# Mutating a nanobody against a Rho-binding antiterminator

The target was a Rho-binding antiterminator from Chitinophaga, possibly one domain of the full protein, and the binder was a nanobody (VHH).

Target sequence: MLKNTYIPIDCNYYDRLEAWATLQTHCNILYTNEQGNPVEIAGIIQDLFIVEKVEYMQLTSGEKIRLDALVSVNNIPLPPAEESSCRV

Starting nanobody: QVQLQESGGGLVQPGGSLRLSCAASGFPFSERNMYWVRQAPEKGLEWVSTILHVGSYTYYKESVKGRFTVSRDNAKNTLYLQMNSLKPEDAAQYYCATANYGDDGQAFAYRGQGTQVTVSS

Here is the predicted structure of the unmutated complex.
Amino acid sequence: MLKNTYIPIDCNYYDRLEAWATLQTHCNILYTNEQGNPVEIAGIIQDLFIVEKVEYMQLTSGEKIRLDALVSVNNIPLPPAEESSCRV
Amino acid sequence: QVQLQESGGGLVQPGGSLRLSCAASGFPFSERNMYWVRQAPEKGLEWVSTILHVGSYTYYKESVKGRFTVSRDNAKNTLYLQMNSLKPEDAAQYYCATANYGDDGQAFAYRGQGTQVTVSS
């Protein structure tokens, strides 16, 4: 379930996503959609970006996913979110 | 060929317990995330629980947290759902499910025939 207030994800995990995006790695992505349901999707991360302090990924398929909605990518579960961002 | 077979359903009174089992074959069960979903008559599929293949990560629909426990035994290729404190709103056909890791990636792409859970006084 998505939080009312966005807290950036773990910095090391963000770096992991960025490496996968740079390498154009085929990823298996498990996330929670806006209805609170799990979605597993295969795709390539095209971009990582921030809009109004909320972190997103965009897949080459056009799908846009909030990073705090992620459950796991390539079978690596997200750790608890950090209260400070290392992305400045 | 993904094959999933649910069992363990039945009739219980409110407050009762049931343990569902899901026998899996035809795929590398230990490498797949697994899901429980349910469907009441004339309603859509409703997600109930998720267990990641890494084993210690479980997730639940809010209305079942504290009452239901998902687990897996990778040596037996079996998924379980322990359902305690059952309520009439839990009555449904229960399915275990896994994703098609192909192009569509749908989490509930493969399901078994289901097992019926009925809760009545």
């Amino acid at each position: 379930m998505l939080k009312n207030t966005y807290i950036p994800i773990d910095c090391n995990y963000y770096d992991r996503l960025e490496a996968w995006a740079t390498l154009q790695t085929h990823c298996n992505i498990l996330y929670t959609n806006e209805q609170g349901n799990p979605v597993e999707i295969a795709g390539i991360i095209q971009d990582l970006f921030i809009v109004e302090k909320v972190e997103y990924m965009q897949l080459t398929s056009g799908e846009k996913i909030r990073l705090d909605a992620l459950v796991s990518v390539n079978n690596i579960p997200l750790p608890p979110a950090e209260e400070s961002s290392c992305r400045v | 060929q993904v094959q999933l077979q649910e069992s363990g359903g039945g009739l219980v009174q409110p407050g009762g317990s049931l343990r569902l089992s899901c026998a899996a074959s035809g795929f590398p069960f230990s490498e797949r995330n697994m899901y429980w979903v349910r469907q009441a008559p004339e309603k859509g599929l409703e997600w109930v629980s998720t267990i990641l293949h890494v084993g210690s990560y479980t997730y639940y629909k809010e209305s079942v947290k504290g009452r239901f426990t998902v687990s897996r035994d990778n040596a037996k290729n079996t998924l379980y759902l322990q359902m305690n404190s059952l309520k009439p709103e839990d009555a449904a056909q229960y399915y275990c499910a896994t994703a098609n890791y192909g192009d569509d990636g749908q989490a509930f792409a493969y399901r078994g025939q289901g097992t019926q859970v009925t809760v009545s006084s």

The site lay mainly on strands, comprising target residues N28, L30, G36 to A42, V71 and S72, with N75 and P77 in loops. Numbering runs sequentially along each chain and follows no antibody scheme. All structures and binding changes came from computer predictions, not from laboratory measurements.

At the start, the nanobody's N33, Y35, A99 and G105 gathered around target E40, while its Y35, W47 and F108 lay against target P38. Its second binding loop, CDR2, reached target V71, N75 and P77. Each step tested a mutation on the template, meaning the best design so far.

## Step 1: Y57F

The Y57F variant was predicted to bind about as well as the template. In CDR2, Y57 rested against target P77, and phenylalanine did the same. Aromatic rings often stack on proline, and the tyrosine hydroxyl apparently added little. The template kept Y57.

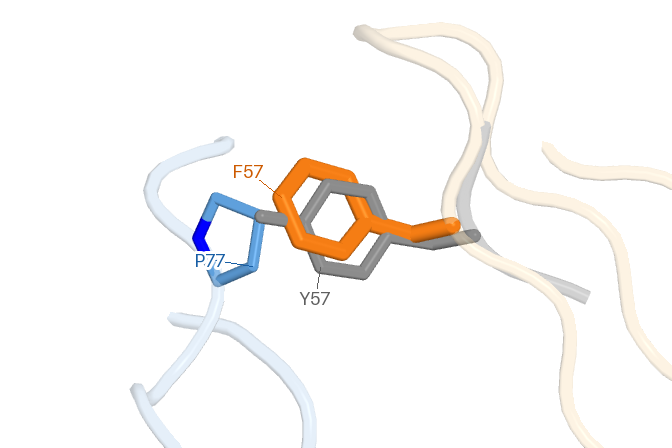
Y57F beside target P77, with the old side chain in gray, the new one in orange and the target in blue. Here and below, any dashes link polar atoms that lie close in one sampled model; some don't hold up in repeat predictions, and the text doesn't count them.

## Step 2: H53G

The computed outcome for H53G was a gain in binding over the template. H53 in CDR2 had leaned on target N75, whereas glycine made no lasting contact. The binder's neighbouring V54 took over against N75, and its Y35 stopped packing against target E40 but kept its hydrogen bond. Removing the histidine ring may have let the loop settle more comfortably. H53G was carried forward.

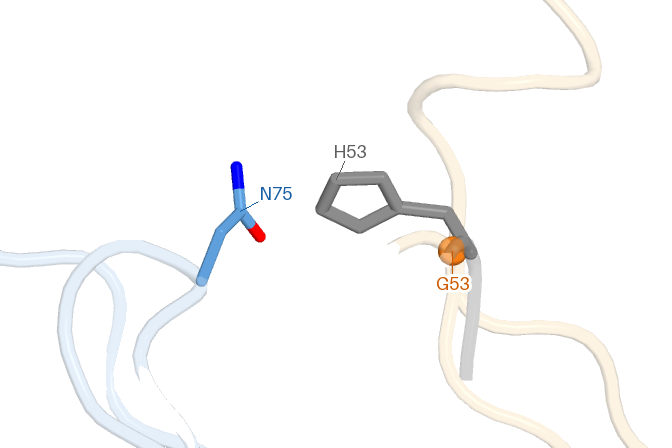
H53G with target N75.

## Step 3: G102M

Relative to the new template, G102M made an equivalent binder in the model. G102 in CDR3 had only grazed target A42, and methionine found no stable partner. A hydrophobic side chain generally offers little unless it is buried. The mutation was not kept.

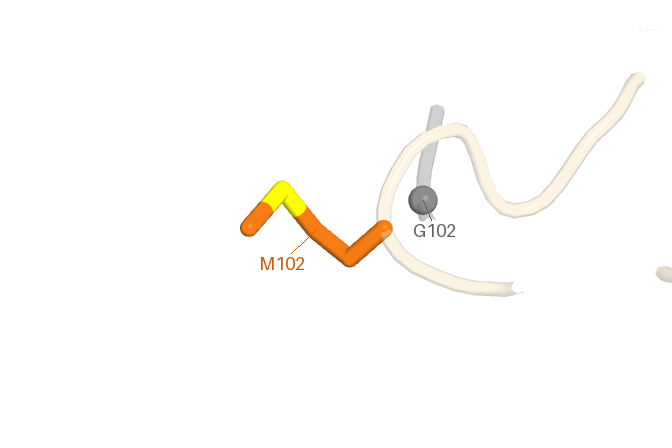
G102M, with no target residue close enough to draw.

## Step 4: Y35G

The Y35G variant was expected to bind far less avidly than the template. Y35 in CDR1 had packed against target L30 and P38 and hydrogen-bonded to target E40. Glycine has no side chain for either job, and the nanobody could no longer be placed reliably on the target. Y35 stayed.

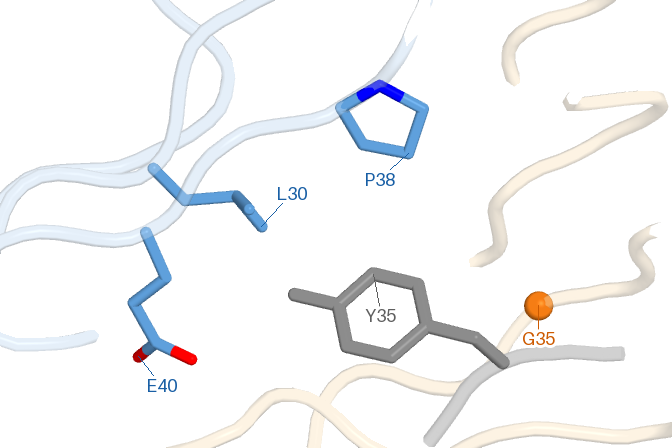
Y35G with target L30, P38 and E40.

## Step 5: A99K

For A99K, the predicted outcome was a large loss of binding against the template. The small A99 in CDR3 had sat against target E40, and with lysine no dependable complex emerged. Although lysine complements glutamate in charge, its long side chain probably had no room here. The mutation was dropped.

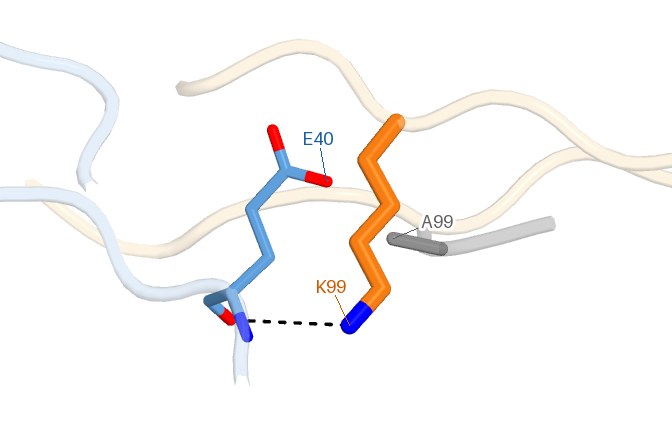
A99K with target E40.

## Step 6: N33F

N33F made the nanobody a far poorer predicted binder than the template. N33 in CDR1 had hydrogen-bonded to target E40, and the variant's binding geometry was uncertain. Phenylalanine cannot donate that bond, and its bulky nonpolar ring may also have crowded the carboxylate. N33 was retained.

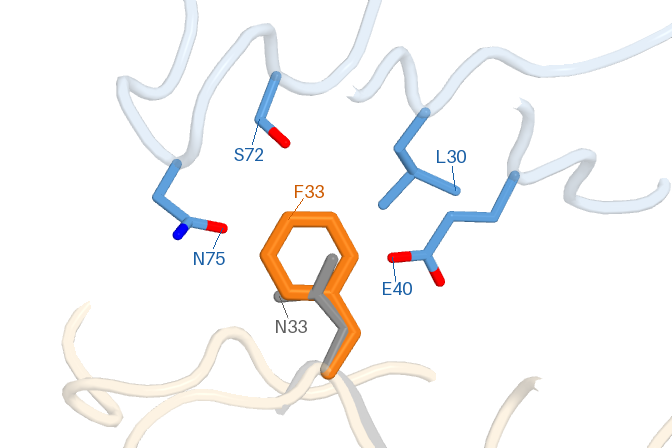
N33F laid onto the earlier design's pose, with target L30, E40, S72 and N75.

## Step 7: Y57N

The Y57N variant was predicted to bind less avidly than the template. Where tyrosine had lain against target P77, asparagine only brushed it. A short polar side chain seemed a weak substitute for a broad ring face, and it was not adopted.

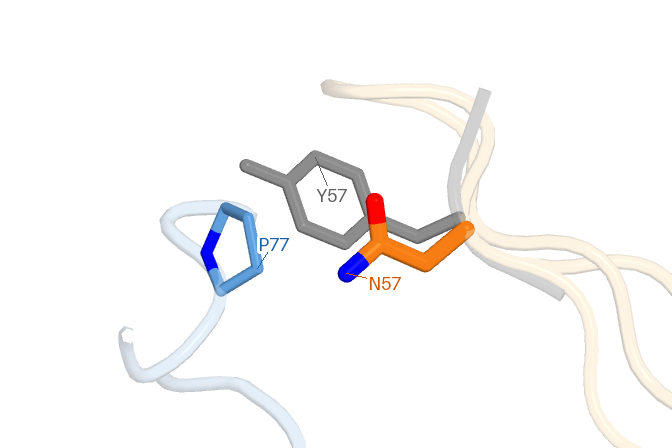
Y57N with target P77.

## Step 8: Y57V

Compared with the template, the modelled outcome for Y57V was a loss of binding. Valine still packed against target P77, so the presence of a contact did not explain the result. A small branched side chain may cover proline less well than a flat ring. Y57 remained.

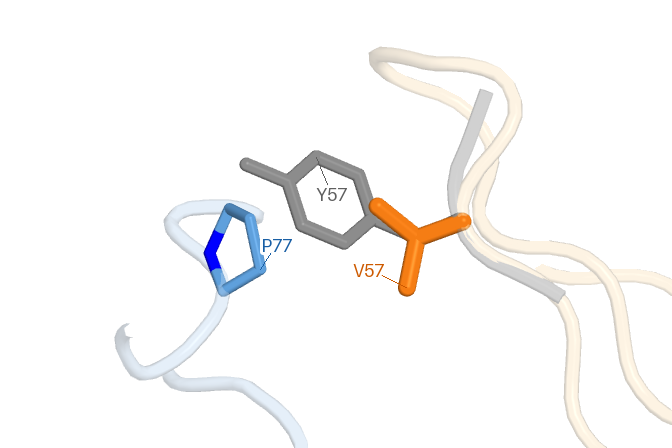
Y57V with target P77.

## Step 9: Y35I

Relative to the template, Y35I gave a much poorer binder in the prediction. The model found no convincing arrangement to replace the one in which tyrosine met target L30, P38 and E40. Isoleucine is hydrophobic but lacks both the ring and the hydroxyl, which suggested that nonpolar bulk was not enough. It was discarded.

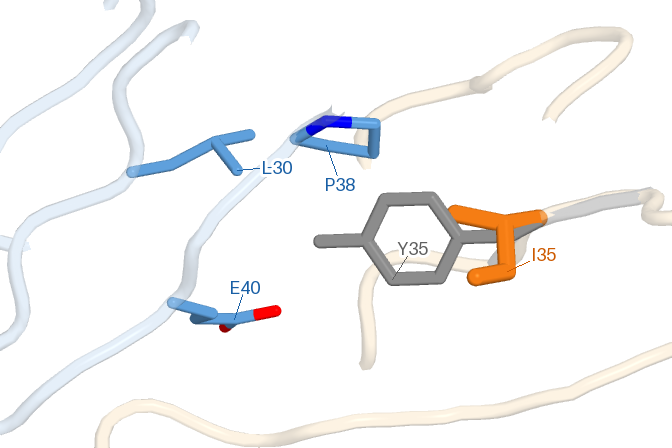
Y35I laid onto the earlier design's pose, with target L30, P38 and E40.

## Step 10: A107L

The A107L variant was expected to bind far more weakly than the template. A107 in CDR3 had nestled against target P38, and leucine left the binding mode unresolved. Both residues are nonpolar, so size was the likely problem: a space that suits a methyl group may not hold leucine. A107 stayed.

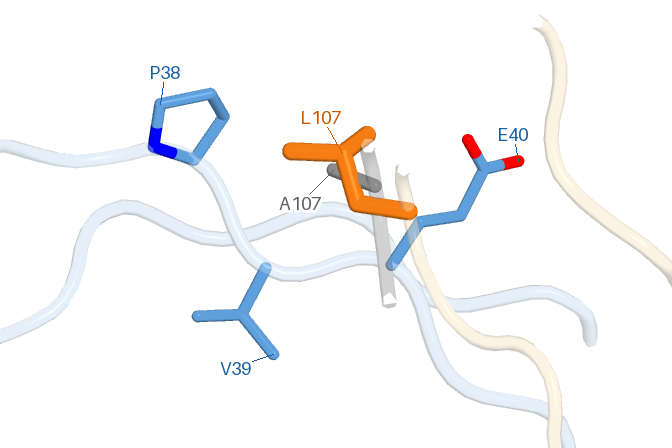
A107L with target P38, V39 and E40.

## Step 11: Y57W

The predicted outcome for Y57W, set against the template, was a wash. Tryptophan preserved the contact with target P77, consistent with a preference for an aromatic ring. The binder's L52 also gained packing against target V71, and its Y101 gained packing and a hydrogen bond with target E40. These extra contacts brought no clear advantage, and the template was unchanged.

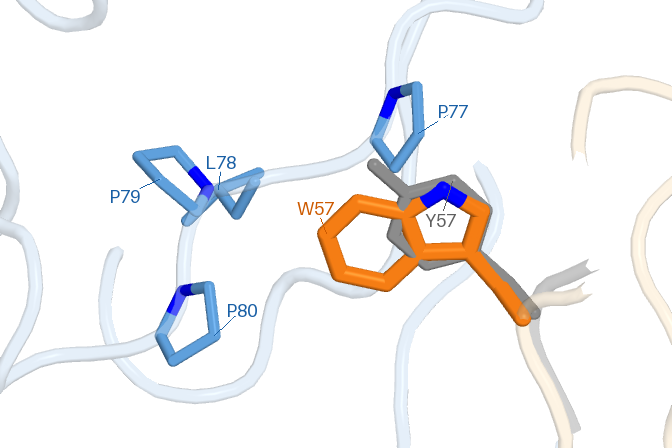
Y57W with target P77, L78, P79 and P80.

## Step 12: T50R

In the model, T50R made the nanobody a far poorer binder than the template. T50 in CDR2 had lightly touched target L30 and P38, and the arginine variant had no trustworthy placement. A long, charged side chain probably fitted badly beside this nonpolar patch. Light contact need not mean spare room, and T50 was kept.

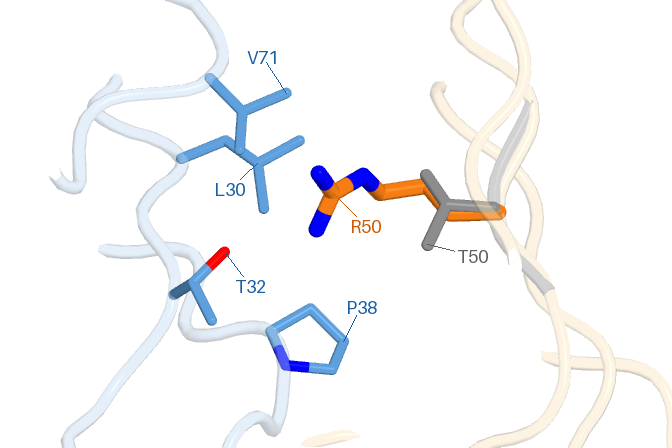
T50R laid onto the earlier design's pose, with target L30, T32, P38 and V71.

## Step 13: Y35L

The Y35L variant was predicted to bind much less avidly than the template. As with glycine and isoleucine, no well-defined complex formed. Tyrosine seemed suited to bridging nonpolar target L30 and P38 and charged target E40, although no variant separated the ring's contribution from the hydroxyl's. The template retained Y35.

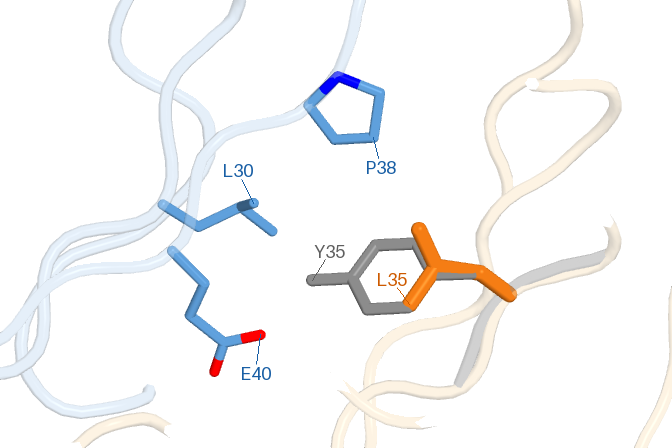
Y35L laid onto the earlier design's pose, with target L30, P38 and E40.

## Step 14: G102T

For G102T, computed binding came out level with the template. Glycine's faint contact with target A42 disappeared, and the binder's V54 lost its packing against target N75. Neither contact appeared to matter much here. Threonine was not taken up.

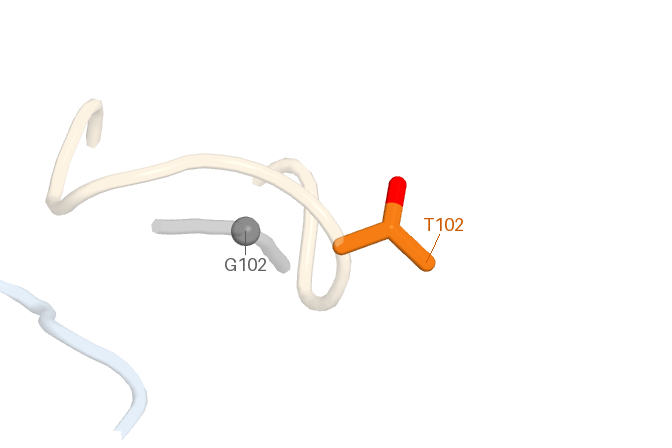
G102T, with no target residue near enough to show.

## Step 15: G102F

Relative to the template, G102F made an equivalent predicted binder. Phenylalanine gave up the light touch on target A42 and held no contact of its own, while the binder's Y101 gained packing against target E40. Three dissimilar replacements had now changed little, suggesting that side chains here lay outside the interface. G102 remained.

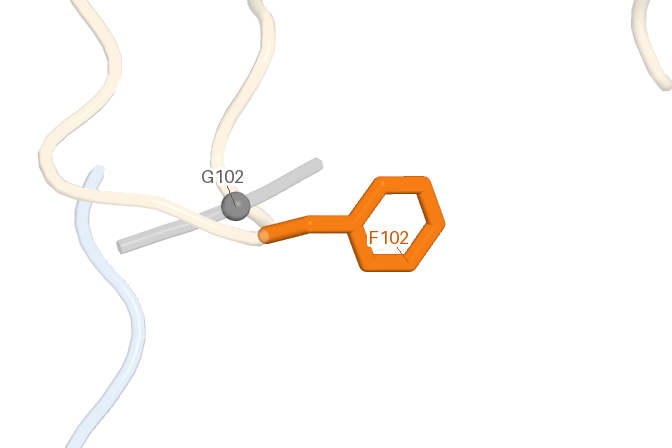
G102F, with no target residue within drawing range.

## Step 16: Q106Y

The Q106Y variant was expected to bind about as well as the template. At this CDR3 position, glutamine and tyrosine both merely skimmed target E40. The ring apparently found no useful surface to cover, and Q106 was kept.

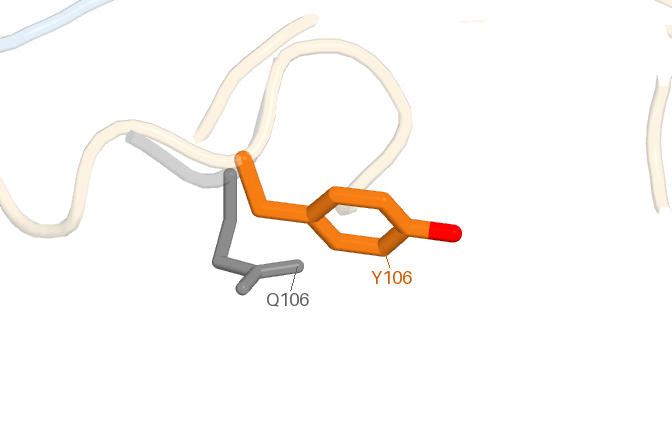
Q106Y, with no target residue close enough to draw.

## Step 17: L52M

The modelled outcome for L52M was a large loss of binding against the template. L52 in CDR2 had pressed on target P77, whereas methionine lay against target S72 and N75. Trading a branched side chain on proline for a flexible one beside polar residues may account for the loss. Though chemically conservative, the mutation was rejected.

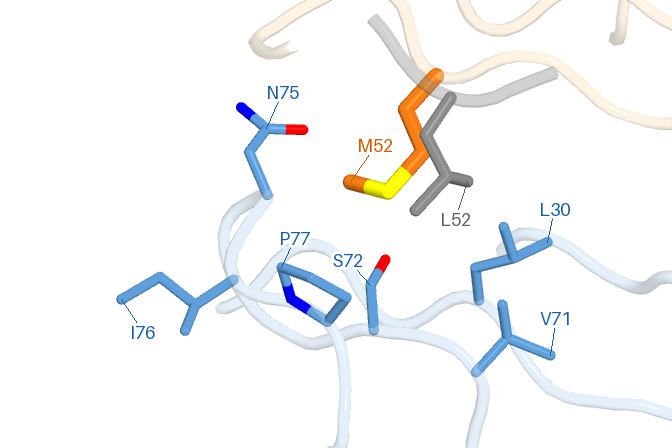
L52M with target L30, V71, S72, N75, I76 and P77.

## Step 18: A99S

Relative to the template, A99S made the nanobody a better predicted binder. Serine packed against target E40 as alanine had, and the binder's V54 lost its contact with target N75, so the contacts did not explain the gain. Unlike lysine, serine may have offered the glutamate a polar neighbour small enough to fit, though no hydrogen bond between them was seen. A99S joined H53G in the template.

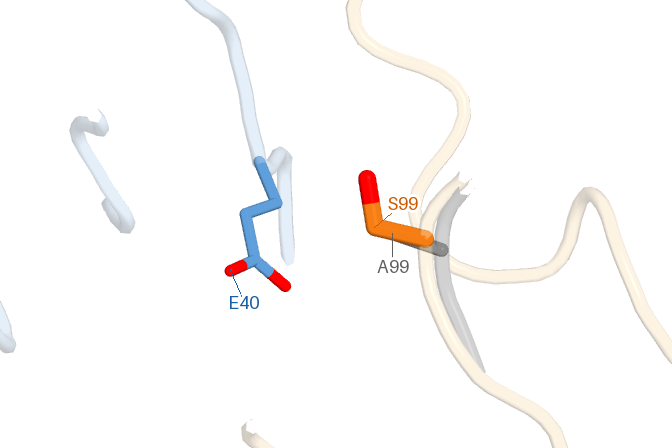
A99S with target E40.

## Step 19: Q106G

The Q106G variant was predicted to bind less avidly than the updated template. Position 106 still only grazed target E40, but a backbone hydrogen bond between this template's G102 and target A42 was lost. Since tyrosine had been tolerated earlier, glycine's flexibility may have unsettled CDR3. Q106 stayed.

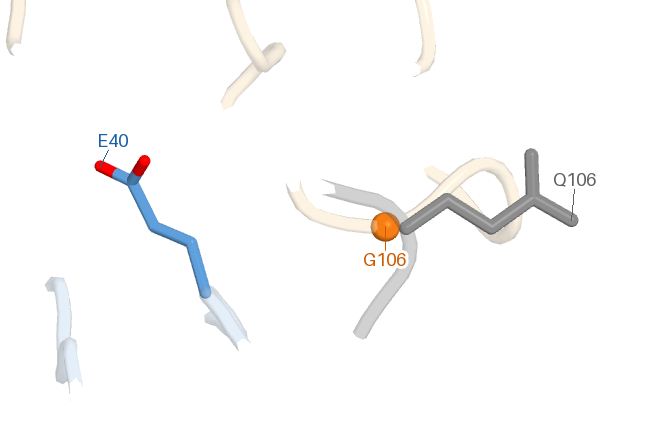
Q106G with target E40.

## The final design

The best design was H53G+A99S, which was predicted to bind far better than the starting nanobody and had a confidently modelled interface.

Final sequence: QVQLQESGGGLVQPGGSLRLSCAASGFPFSERNMYWVRQAPEKGLEWVSTILGVGSYTYYKESVKGRFTVSRDNAKNTLYLQMNSLKPEDAAQYYCATSNYGDDGQAFAYRGQGTQVTVSS

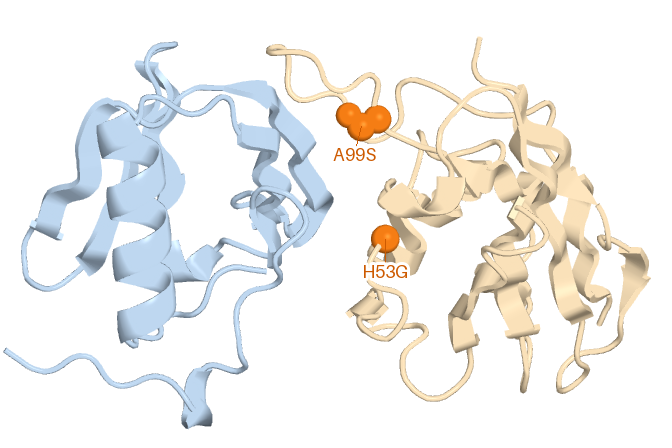
The final complex, with the target in pale blue, the binder in pale orange and the changed residues, H53G+A99S, as orange spheres.

## What this target wants from a binder

Around target E40, the predictions favored polar side chains that fitted closely: binder N33 and Y35 as hydrogen-bond partners, and a small serine at 99. Y35 also covered target L30 and P38, with binder W47 and F108 joining it on that proline. At target P77, they favored leucine at binder position 52 and an aromatic ring at 57, whether tyrosine, phenylalanine or tryptophan. Binder Y59 met target V71 and binder Y101 met target N28, but like W47 and F108, these were never varied.

Elsewhere in the binder's loops, glycine was preferred to histidine at 53 but disfavored at 106. Position 102 gained nothing from the side chains tried, and in the final design it held target A42 through its backbone.

The predictions argued most strongly against replacing Y35 with glycine or an aliphatic residue, putting methionine at 52, or introducing large side chains at 33, 50, 99 or 107, even where charge or hydrophobicity seemed to match the target.